# Fitting an antibody to ribosome hibernation promoting factor

This site on ribosome hibernation promoting factor from Planctomycetota poses a problem of charge and shape. Lysine, arginine and glutamate crowd a helix that runs into a loop and a strand. An antibody must accommodate those charges while reaching the backbone and nonpolar surfaces between them.

Target sequence: MSARHGTLSETTQSKIHAKVEKLTRFFDRVKAIDVTVDLEHRDAPSVDIRVLAESKNDFVASEKAEELLTAVDAVIHKLEQQMRKHKEKIQDRHRSPGSRQPDSPDISEEASL

Starting antibody Fv: VH: QVQLQESGPGLVKPSETLSLTCTVSGFSIFGGLWHWVRQAPGKGLEWLGVIDDEGRNAYNTPFTSRLTISVDTSKNQFSLKLSSVTAADTAVYYCARLALFQNTHWGQGTLVTVSS VL: EIVLTQSPDFQSVTPKEKVTITCRASLSEGSNLHWYQQKPDQSPKLLIKHASTLVSGIPSRFSGSGSGTDFTLTINSLEAEDAATYYCQQLDKYPLTFGQGTKLEIK

Predicted complex (target, then binder):
Amino acid sequence: MSARHGTLSETTQSKIHAKVEKLTRFFDRVKAIDVTVDLEHRDAPSVDIRVLAESKNDFVASEKAEELLTAVDAVIHKLEQQMRKHKEKIQDRHRSPGSRQPDSPDISEEASL
Amino acid sequence: QVQLQESGPGLVKPSETLSLTCTVSGFSIFGGLWHWVRQAPGKGLEWLGVIDDEGRNAYNTPFTSRLTISVDTSKNQFSLKLSSVTAADTAVYYCARLALFQNTHWGQGTLVTVSS
Amino acid sequence: EIVLTQSPDFQSVTPKEKVTITCRASLSEGSNLHWYQQKPDQSPKLLIKHASTLVSGIPSRFSGSGSGTDFTLTINSLEAEDAATYYCQQLDKYPLTFGQGTKLEIK
């Protein structure tokens, strides 16, 4: 983890690390998670997170929010969506197409992991 | 720092349900991955399962039919229930926060003896 | 499931000597392996995380190396307080697994 234009307390760093560790939940092949926090705008801190996985698959997301931990939660949500969609694409390549559900604007973001 | 403490009955009769609670202090249960691990007397460590603050879990294969792990975020606790116990379930049970990139934290462990 | 095999199972060692404990994984796990020390009636104590990162507060005589399937814990100048059982743990794939343990005894 790194911070730009400021510093983070040990307590805040621990909270961010714990939230980020959830990205390793039930995911095989995570090699590294890089977190960058930018405090240049104190009323809108920004968070960038990169997840490095096996086979050069990177997942990257960023967000700004009024509160730092809210921005972290938003980035984690974005990354979980990307990682879930990637896993789904790999499974589709190795399966015969069957009765696949078409894309729908009403599809929930939550899916089984 | 993060502290974990197991609690529950130390003696359980065969065929009954072993029930333990882990109380987390010095850190919020929101975020992180929360695990149960056991160690039979004189034996090695055996991973039982994991849960996150959203209630998503995974169990070690031999335990999928008997094991329930749950979380109570309002109390900053997570729990273990193991049904239909036998003498083979006698062990020290640890709750732990395990992490890939951060330090792990372990409770003191609590001995649970299965005996008639 | 990834099976971890430690070697040796037991070793009796004179203080000040170098000790090497190995952990071999049945499948590649990258660097997603931790090393623990456990003394009688105590919980496991993290020594090395992510194959080679020394945990803050652990003496520098401890080090870890390896990746993939072959991992090593080294104690460069053994001290009497290092008598314990040592475990490797993989955190790459569920179910999480531990090595069978290596017990060190010191004269």

Every structure and binding change here is computed, not measured. Antibody residues are marked HC (heavy chain) or LC (light chain), unmarked residues belong to the target, and numbering is sequential along each chain. Each variant is built on the best design so far, called the working design.

## HC L33A

HC Leu33, in the first heavy-chain loop, rests against the target's Arg25. Basically, replacing it with alanine moves predicted binding almost nowhere, and the leucine stays.

Alanine still reaches Arg25. HC Asp53 switches its salt bridge from Lys22 to Arg25, HC Phe101 gains contact with Thr24, and HC Gly32 loses its backbone hydrogen bond with Ala18. These changes may roughly cancel.

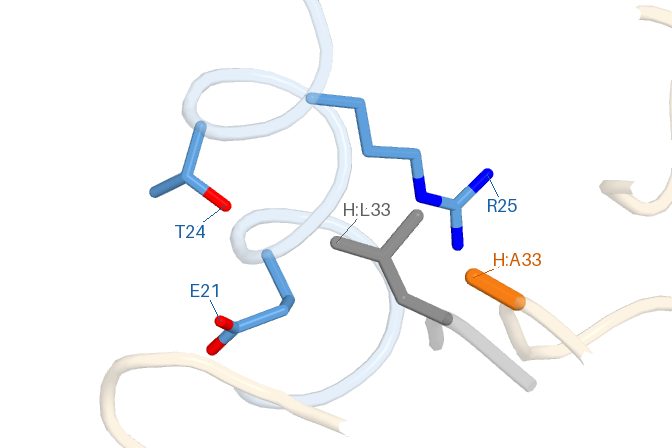
HC L33A, with the old side chain in gray, the new one in orange, and target Glu21, Thr24 and Arg25 in blue. Each close-up shows one of several predicted models, with close polar atoms joined by dashes; the discussion ignores those that don't recur across predictions.

## HC A58G

HC Ala58, in the second heavy-chain loop, has no lasting contact with the target. If the antibody takes on glycine here, its engagement is predicted to be enhanced, so this becomes the working design.

Glycine finds no regular partner either, leaving the gain unexplained by contacts. Extra backbone freedom is one possibility.

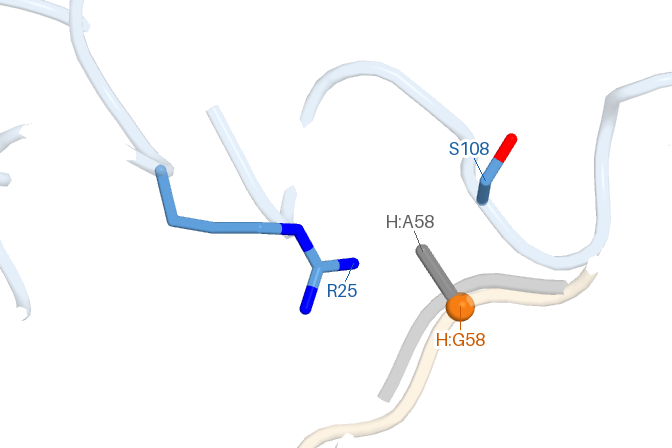
HC A58G near target Arg25 and Ser108, with the earlier antibody laid onto the new pose.

## LC N32Y

Tyrosine replaces LC Asn32, which hydrogen-bonds from the first light-chain loop to the backbone of Val30. The computed verdict is greatly reduced binding, and asparagine is retained.

The variant cannot be placed reliably on the target. A bulky ring probably cannot reproduce the short amide's bond in the same space.

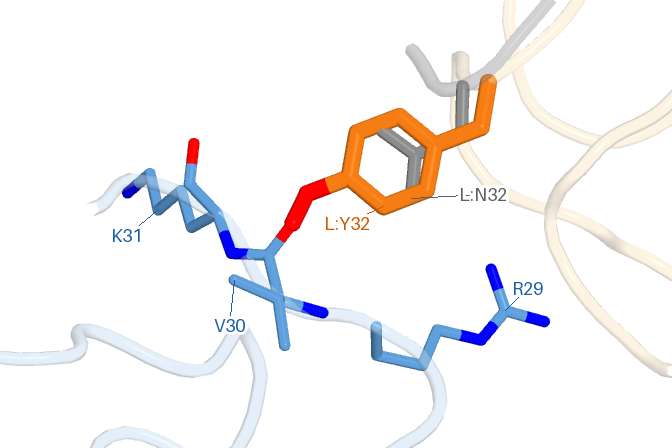
LC N32Y beside target Arg29, Val30 and Lys31.

## HC V50Y and HC R97Y

HC Val50, in the second loop, only grazes Arg25, while HC Arg97, in the third, grazes Ala18. Both become tyrosine. Set against the working design, this variant shows superior predicted binding, and both replacements carry forward.

HC Tyr50 lies against Arg25 and hydrogen-bonds to it, and HC Arg56 also gains packing there. HC Tyr97 only brushes Ala18 and Glu21. A better hold on Arg25 is a plausible explanation, but so is removing a positive charge near a basic helix, and neither replacement can be credited alone.

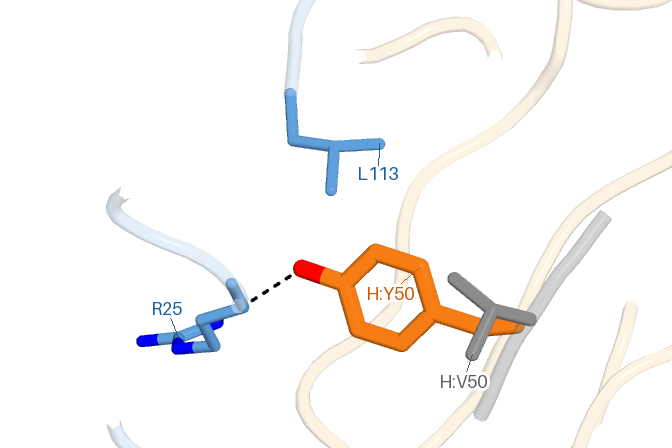
HC V50Y with target Arg25 and Leu113.

## HC Y50R

HC Tyr50, now a packing and hydrogen-bonding partner of Arg25, is changed to arginine. In short, this pushes predicted binding sharply downward, so tyrosine remains.

The antibody shifts, and the new arginine lies against Arg25 without the hydrogen bond. Repulsion between the two positive groups is the likely cost.

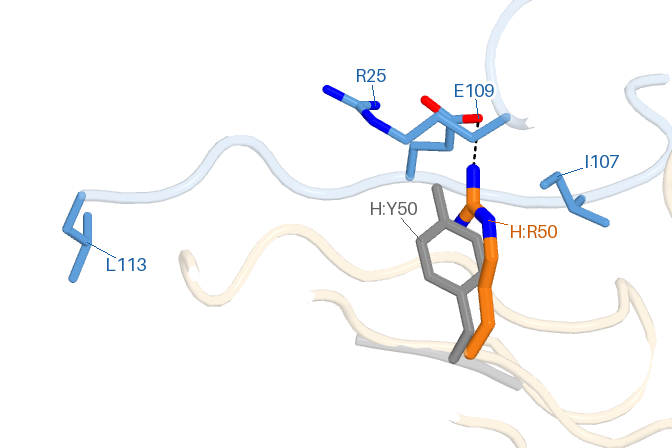
HC Y50R among target Arg25, Ile107, Glu109 and Leu113.

## HC F27R

HC Phe27, in the first loop, covers Ser14 and Ala18 on the helix. With arginine in its place, engagement is expected to be severely impaired, and the variant is dropped.

No dependable binding arrangement emerges. These small target residues probably suit a nonpolar ring and offer nothing to offset a buried charge.

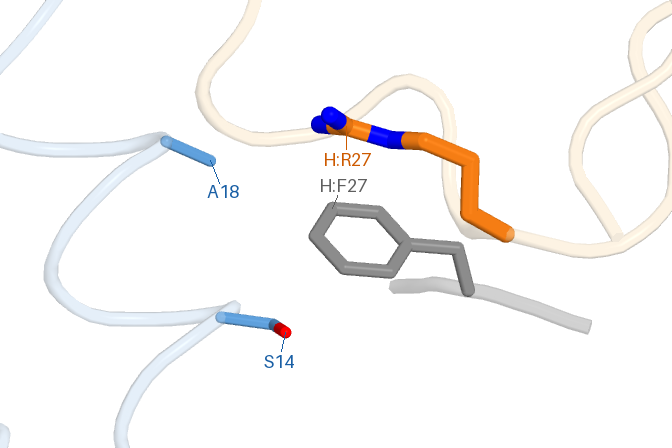
HC F27R opposite target Ser14 and Ala18.

## HC R56D

HC Arg56, in the second loop, forms a salt bridge with Glu80 but also sits near the positive Lys22 and against Arg25. Aspartate reverses its charge. The predicted verdict is essentially unchanged binding, and the working design keeps arginine.

In a shifted pose, aspartate pairs with Arg25 and Arg84 but lies close to Glu80. This mixed patch seems to offer either charge both attraction and repulsion.

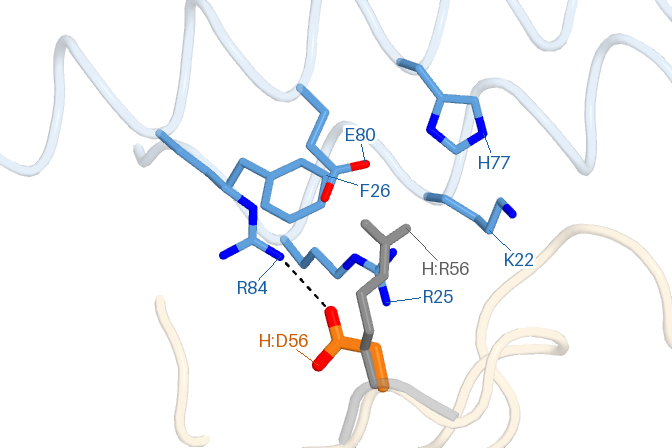
HC R56D with target Lys22, Arg25, Glu80 and Arg84.

## LC K93R

Arginine replaces LC Lys93, a third-loop residue that just skims the target's Phe27. Compared with the working design, modelled binding is about the same, so lysine stays.

Arginine leans on Asp28 and Arg29, bringing like charges together at the latter. LC Asp92 gains a backbone hydrogen bond with Arg29 as LC Ser28 loses one, which suggests an even trade.

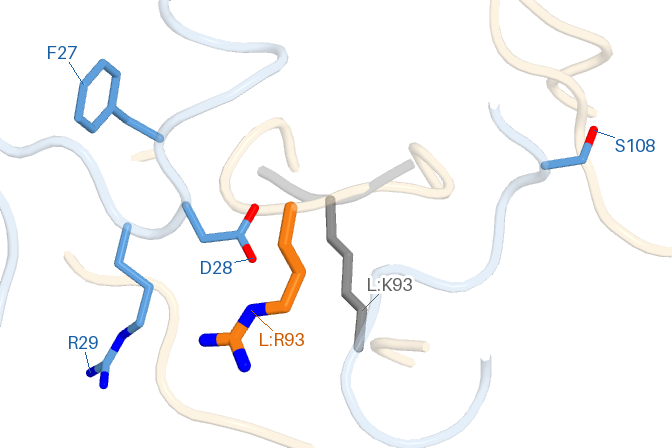
LC K93R beside target Phe27, Asp28 and Arg29.

## HC Q102H

HC Gln102, in the third loop, touches His17 and Glu21 and bonds to Glu21 through its backbone. Put simply, histidine here pushes predicted binding downward and is not adopted.

Histidine keeps both packing partners, but the hydrogen bond disappears. Its rigid ring may hold the backbone less favorably than flexible glutamine does.

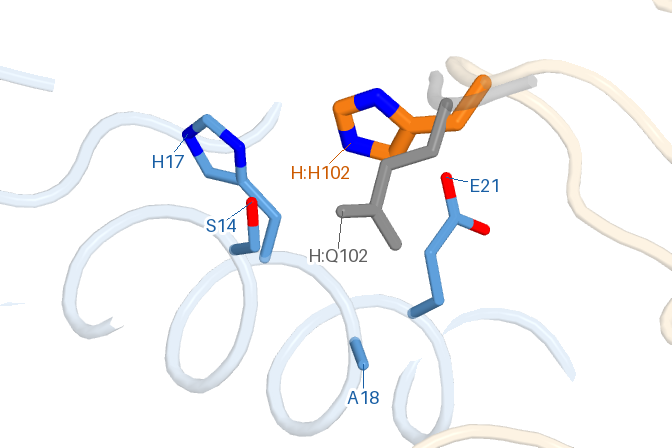
HC Q102H along target Ser14, His17, Ala18 and Glu21.

## HC L100S

In the same loop, HC Leu100 sits against Thr24 while its backbone bonds to Glu21. If serine takes its place, engagement is predicted to be impaired, so leucine is kept.

The backbone bond survives, but the Thr24 contact goes, as does the salt bridge from HC Glu54 to Lys22. Leucine's nonpolar bulk appears to matter in its own right.

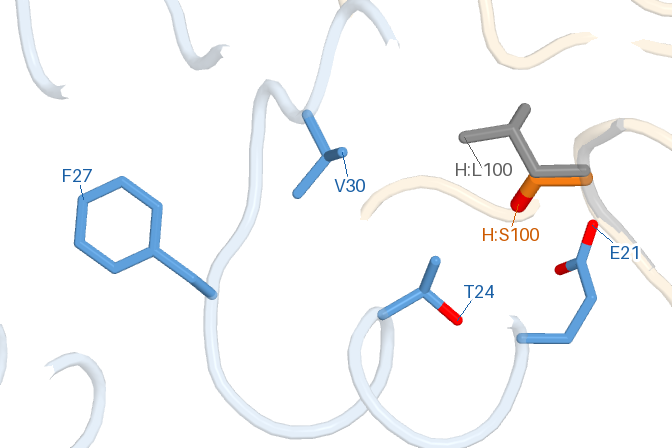
HC L100S with target Glu21, Thr24, Phe27 and Val30.

## HC G31L

HC Gly31, in the first loop, lightly touches Ala18, Lys19 and Lys22. The verdict on leucine here is much weaker predicted binding, and glycine remains.

Leucine reaches Lys19, but HC Gly32 loses its bond with Ala18 and HC Glu54 its bridge to Lys22. A side chain here probably props the loop away from the helix.

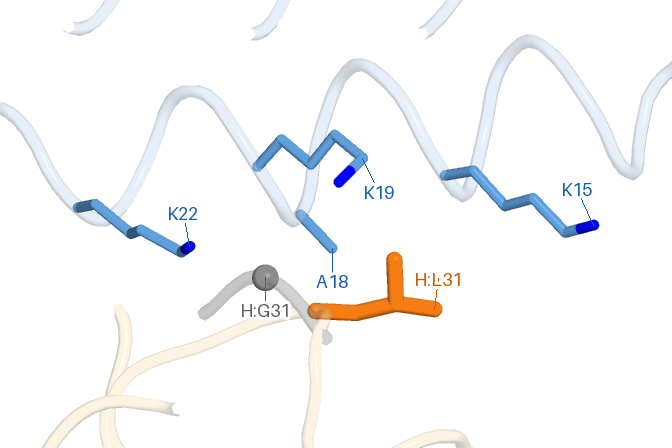
HC G31L facing target Lys15, Ala18, Lys19 and Lys22.

## HC F27Y and HC L33Y

Tyrosines replace HC Phe27, which covers Ser14 and Ala18, and HC Leu33, which now meets Lys22 and Arg25. Against the working design, the variant's computed binding is far inferior, and neither replacement is kept.

Its position on the target is too uncertain to assign contacts. The added hydroxyl at the first site or the added bulk at the second could be responsible, as could both.

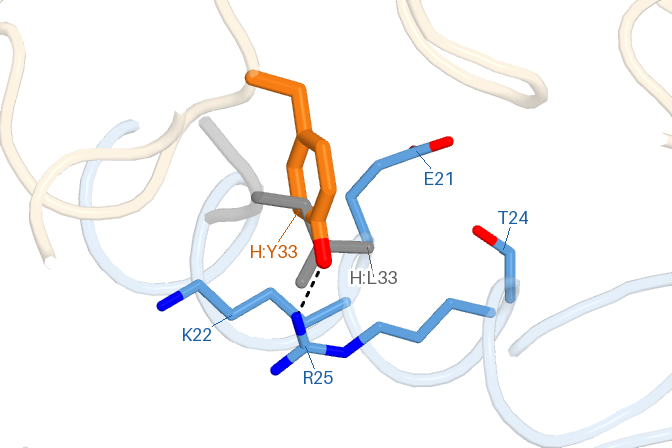
HC L33Y near target Glu21, Lys22, Thr24 and Arg25.

## HC L100P

HC Leu100, with its Thr24 contact and backbone bond to Glu21, becomes proline. Basically, this drives predicted binding steeply downward, and leucine again stays.

No trustworthy pose results. Proline lacks the backbone NH needed to donate a hydrogen bond to Glu21, and its ring may also distort the loop. That could explain why it costs more than serine.

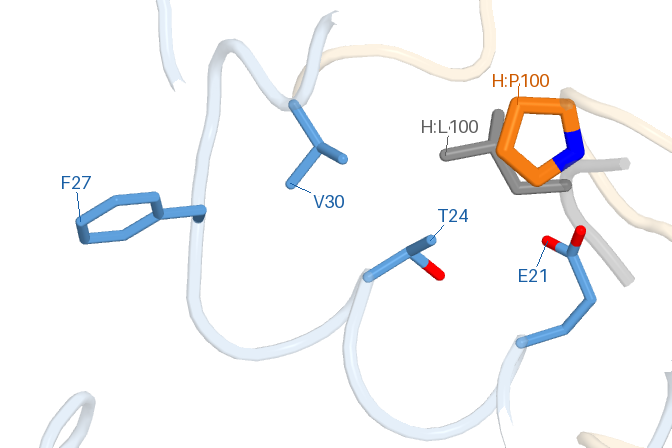
HC L100P beside target Glu21, Thr24, Phe27 and Val30.

## LC Y94R

LC Tyr94, in the third light-chain loop, lies against the target's Arg25 and Phe27. If the antibody takes on arginine here, engagement is expected to suffer, so tyrosine is retained.

The pose moves, and arginine instead bonds to the Thr24 backbone and touches Ser112. These contacts apparently fail to repay the lost aromatic packing.

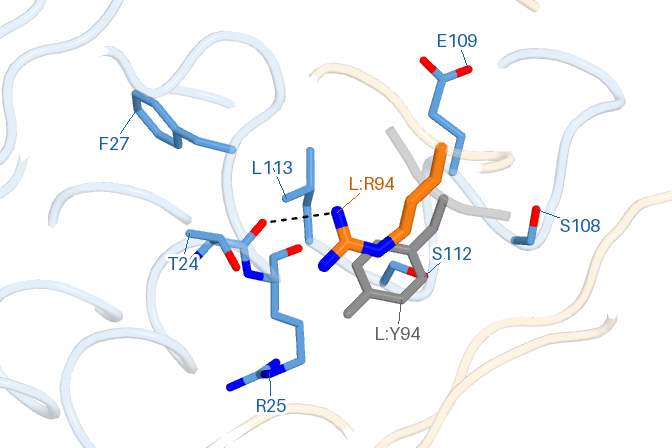
LC Y94R with target Thr24, Arg25, Phe27 and Ser112.

## HC G31D and LC K93S

Aspartate replaces HC Gly31, which skirts Ala18, Lys19 and Lys22, and serine replaces LC Lys93, at the edge of the target's Phe27. The modelled verdict is greatly reduced binding, and the pair is discarded.

Aspartate forms a salt bridge with Lys19, while serine has no stable partner. The antibody shifts, losing the HC Gly32 bond with Ala18 and the HC Glu54 bridge to Lys22. HC G31L shows the same losses, which points toward the missing glycine, although serine may contribute.

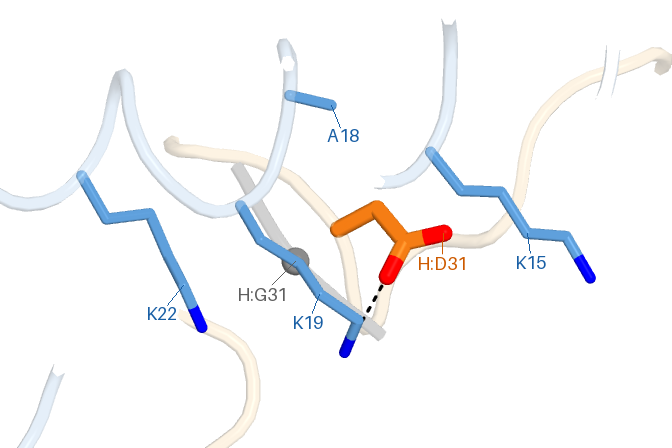
HC G31D opposite target Lys15, Ala18, Lys19 and Lys22.

## LC D92S

LC Asp92, which rests on Arg29 from the third light-chain loop, becomes serine. Set against the working design, the variant has superior predicted binding and takes its place.

Serine keeps the packing and adds a backbone-to-backbone hydrogen bond with Arg29. Elsewhere, HC Asn57 meets Glu110 and HC Thr64 meets Ser108. The smaller side chain may help the backbones settle together, though that bond also appears in variants that bring no gain.

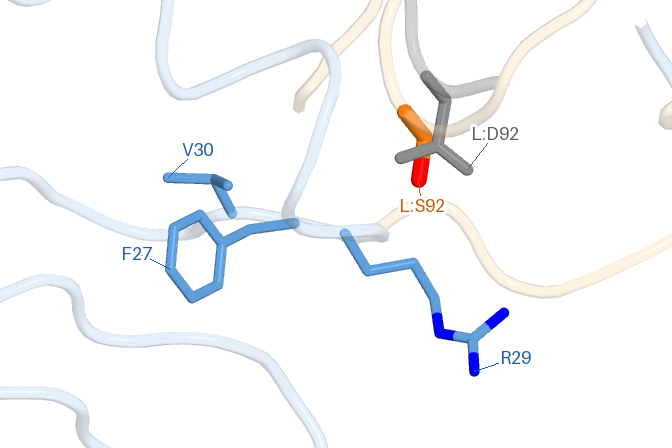
LC D92S beside target Phe27, Arg29 and Val30.

## HC V50Y, HC A58G, HC R97Y and LC D92S together

The best design overall carries these four replacements. It is predicted to bind far better than the start, with a confidently modelled interface.

Final sequence: VH: QVQLQESGPGLVKPSETLSLTCTVSGFSIFGGLWHWVRQAPGKGLEWLGYIDDEGRNGYNTPFTSRLTISVDTSKNQFSLKLSSVTAADTAVYYCAYLALFQNTHWGQGTLVTVSS VL: EIVLTQSPDFQSVTPKEKVTITCRASLSEGSNLHWYQQKPDQSPKLLIKHASTLVSGIPSRFSGSGSGTDFTLTINSLEAEDAATYYCQQLSKYPLTFGQGTKLEIK

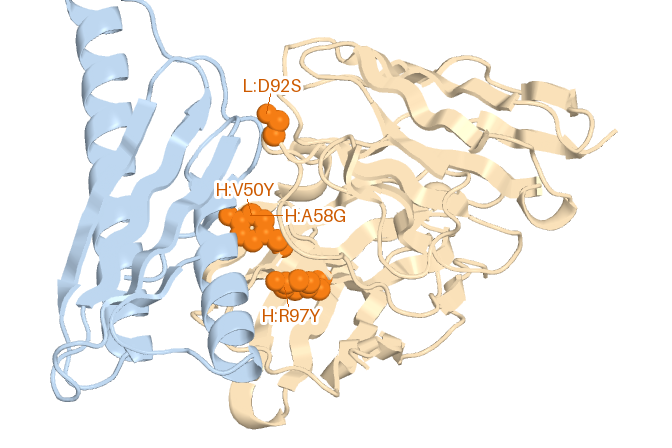
The final complex, with the target pale blue, the antibody pale orange, and side chains that differ from the start as orange spheres.

## What this target wants

Along the helix, the predictions favor aromatic packing on Arg25 from HC Tyr50 and LC Tyr94, with acidic HC Asp53 and HC Glu54 facing Lys22. They favor HC Phe27 over Ala18 and no side chain at HC Gly31, apparently so the neighboring backbone can bond to the helix.

The third heavy-chain loop holds Glu21 through its backbone, with nonpolar HC Leu100 and flexible HC Gln102 preferred, while HC Phe101 spans Val30 to Ile33. At the target's loop, the predictions favor compact, neutral polar residues: LC Asn32 at Val30 and LC Ser92 at Arg29. HC Gly58 is favored without a direct contact, whereas HC Leu33, HC Arg56 and LC Lys93 each tolerate at least one alternative.

The predictions disfavor arginine in place of the aromatic contacts tested, bulk where loops approach the target closely, and proline where the backbone donates a hydrogen bond. A new contact, even a salt bridge, should be weighed against those it displaces.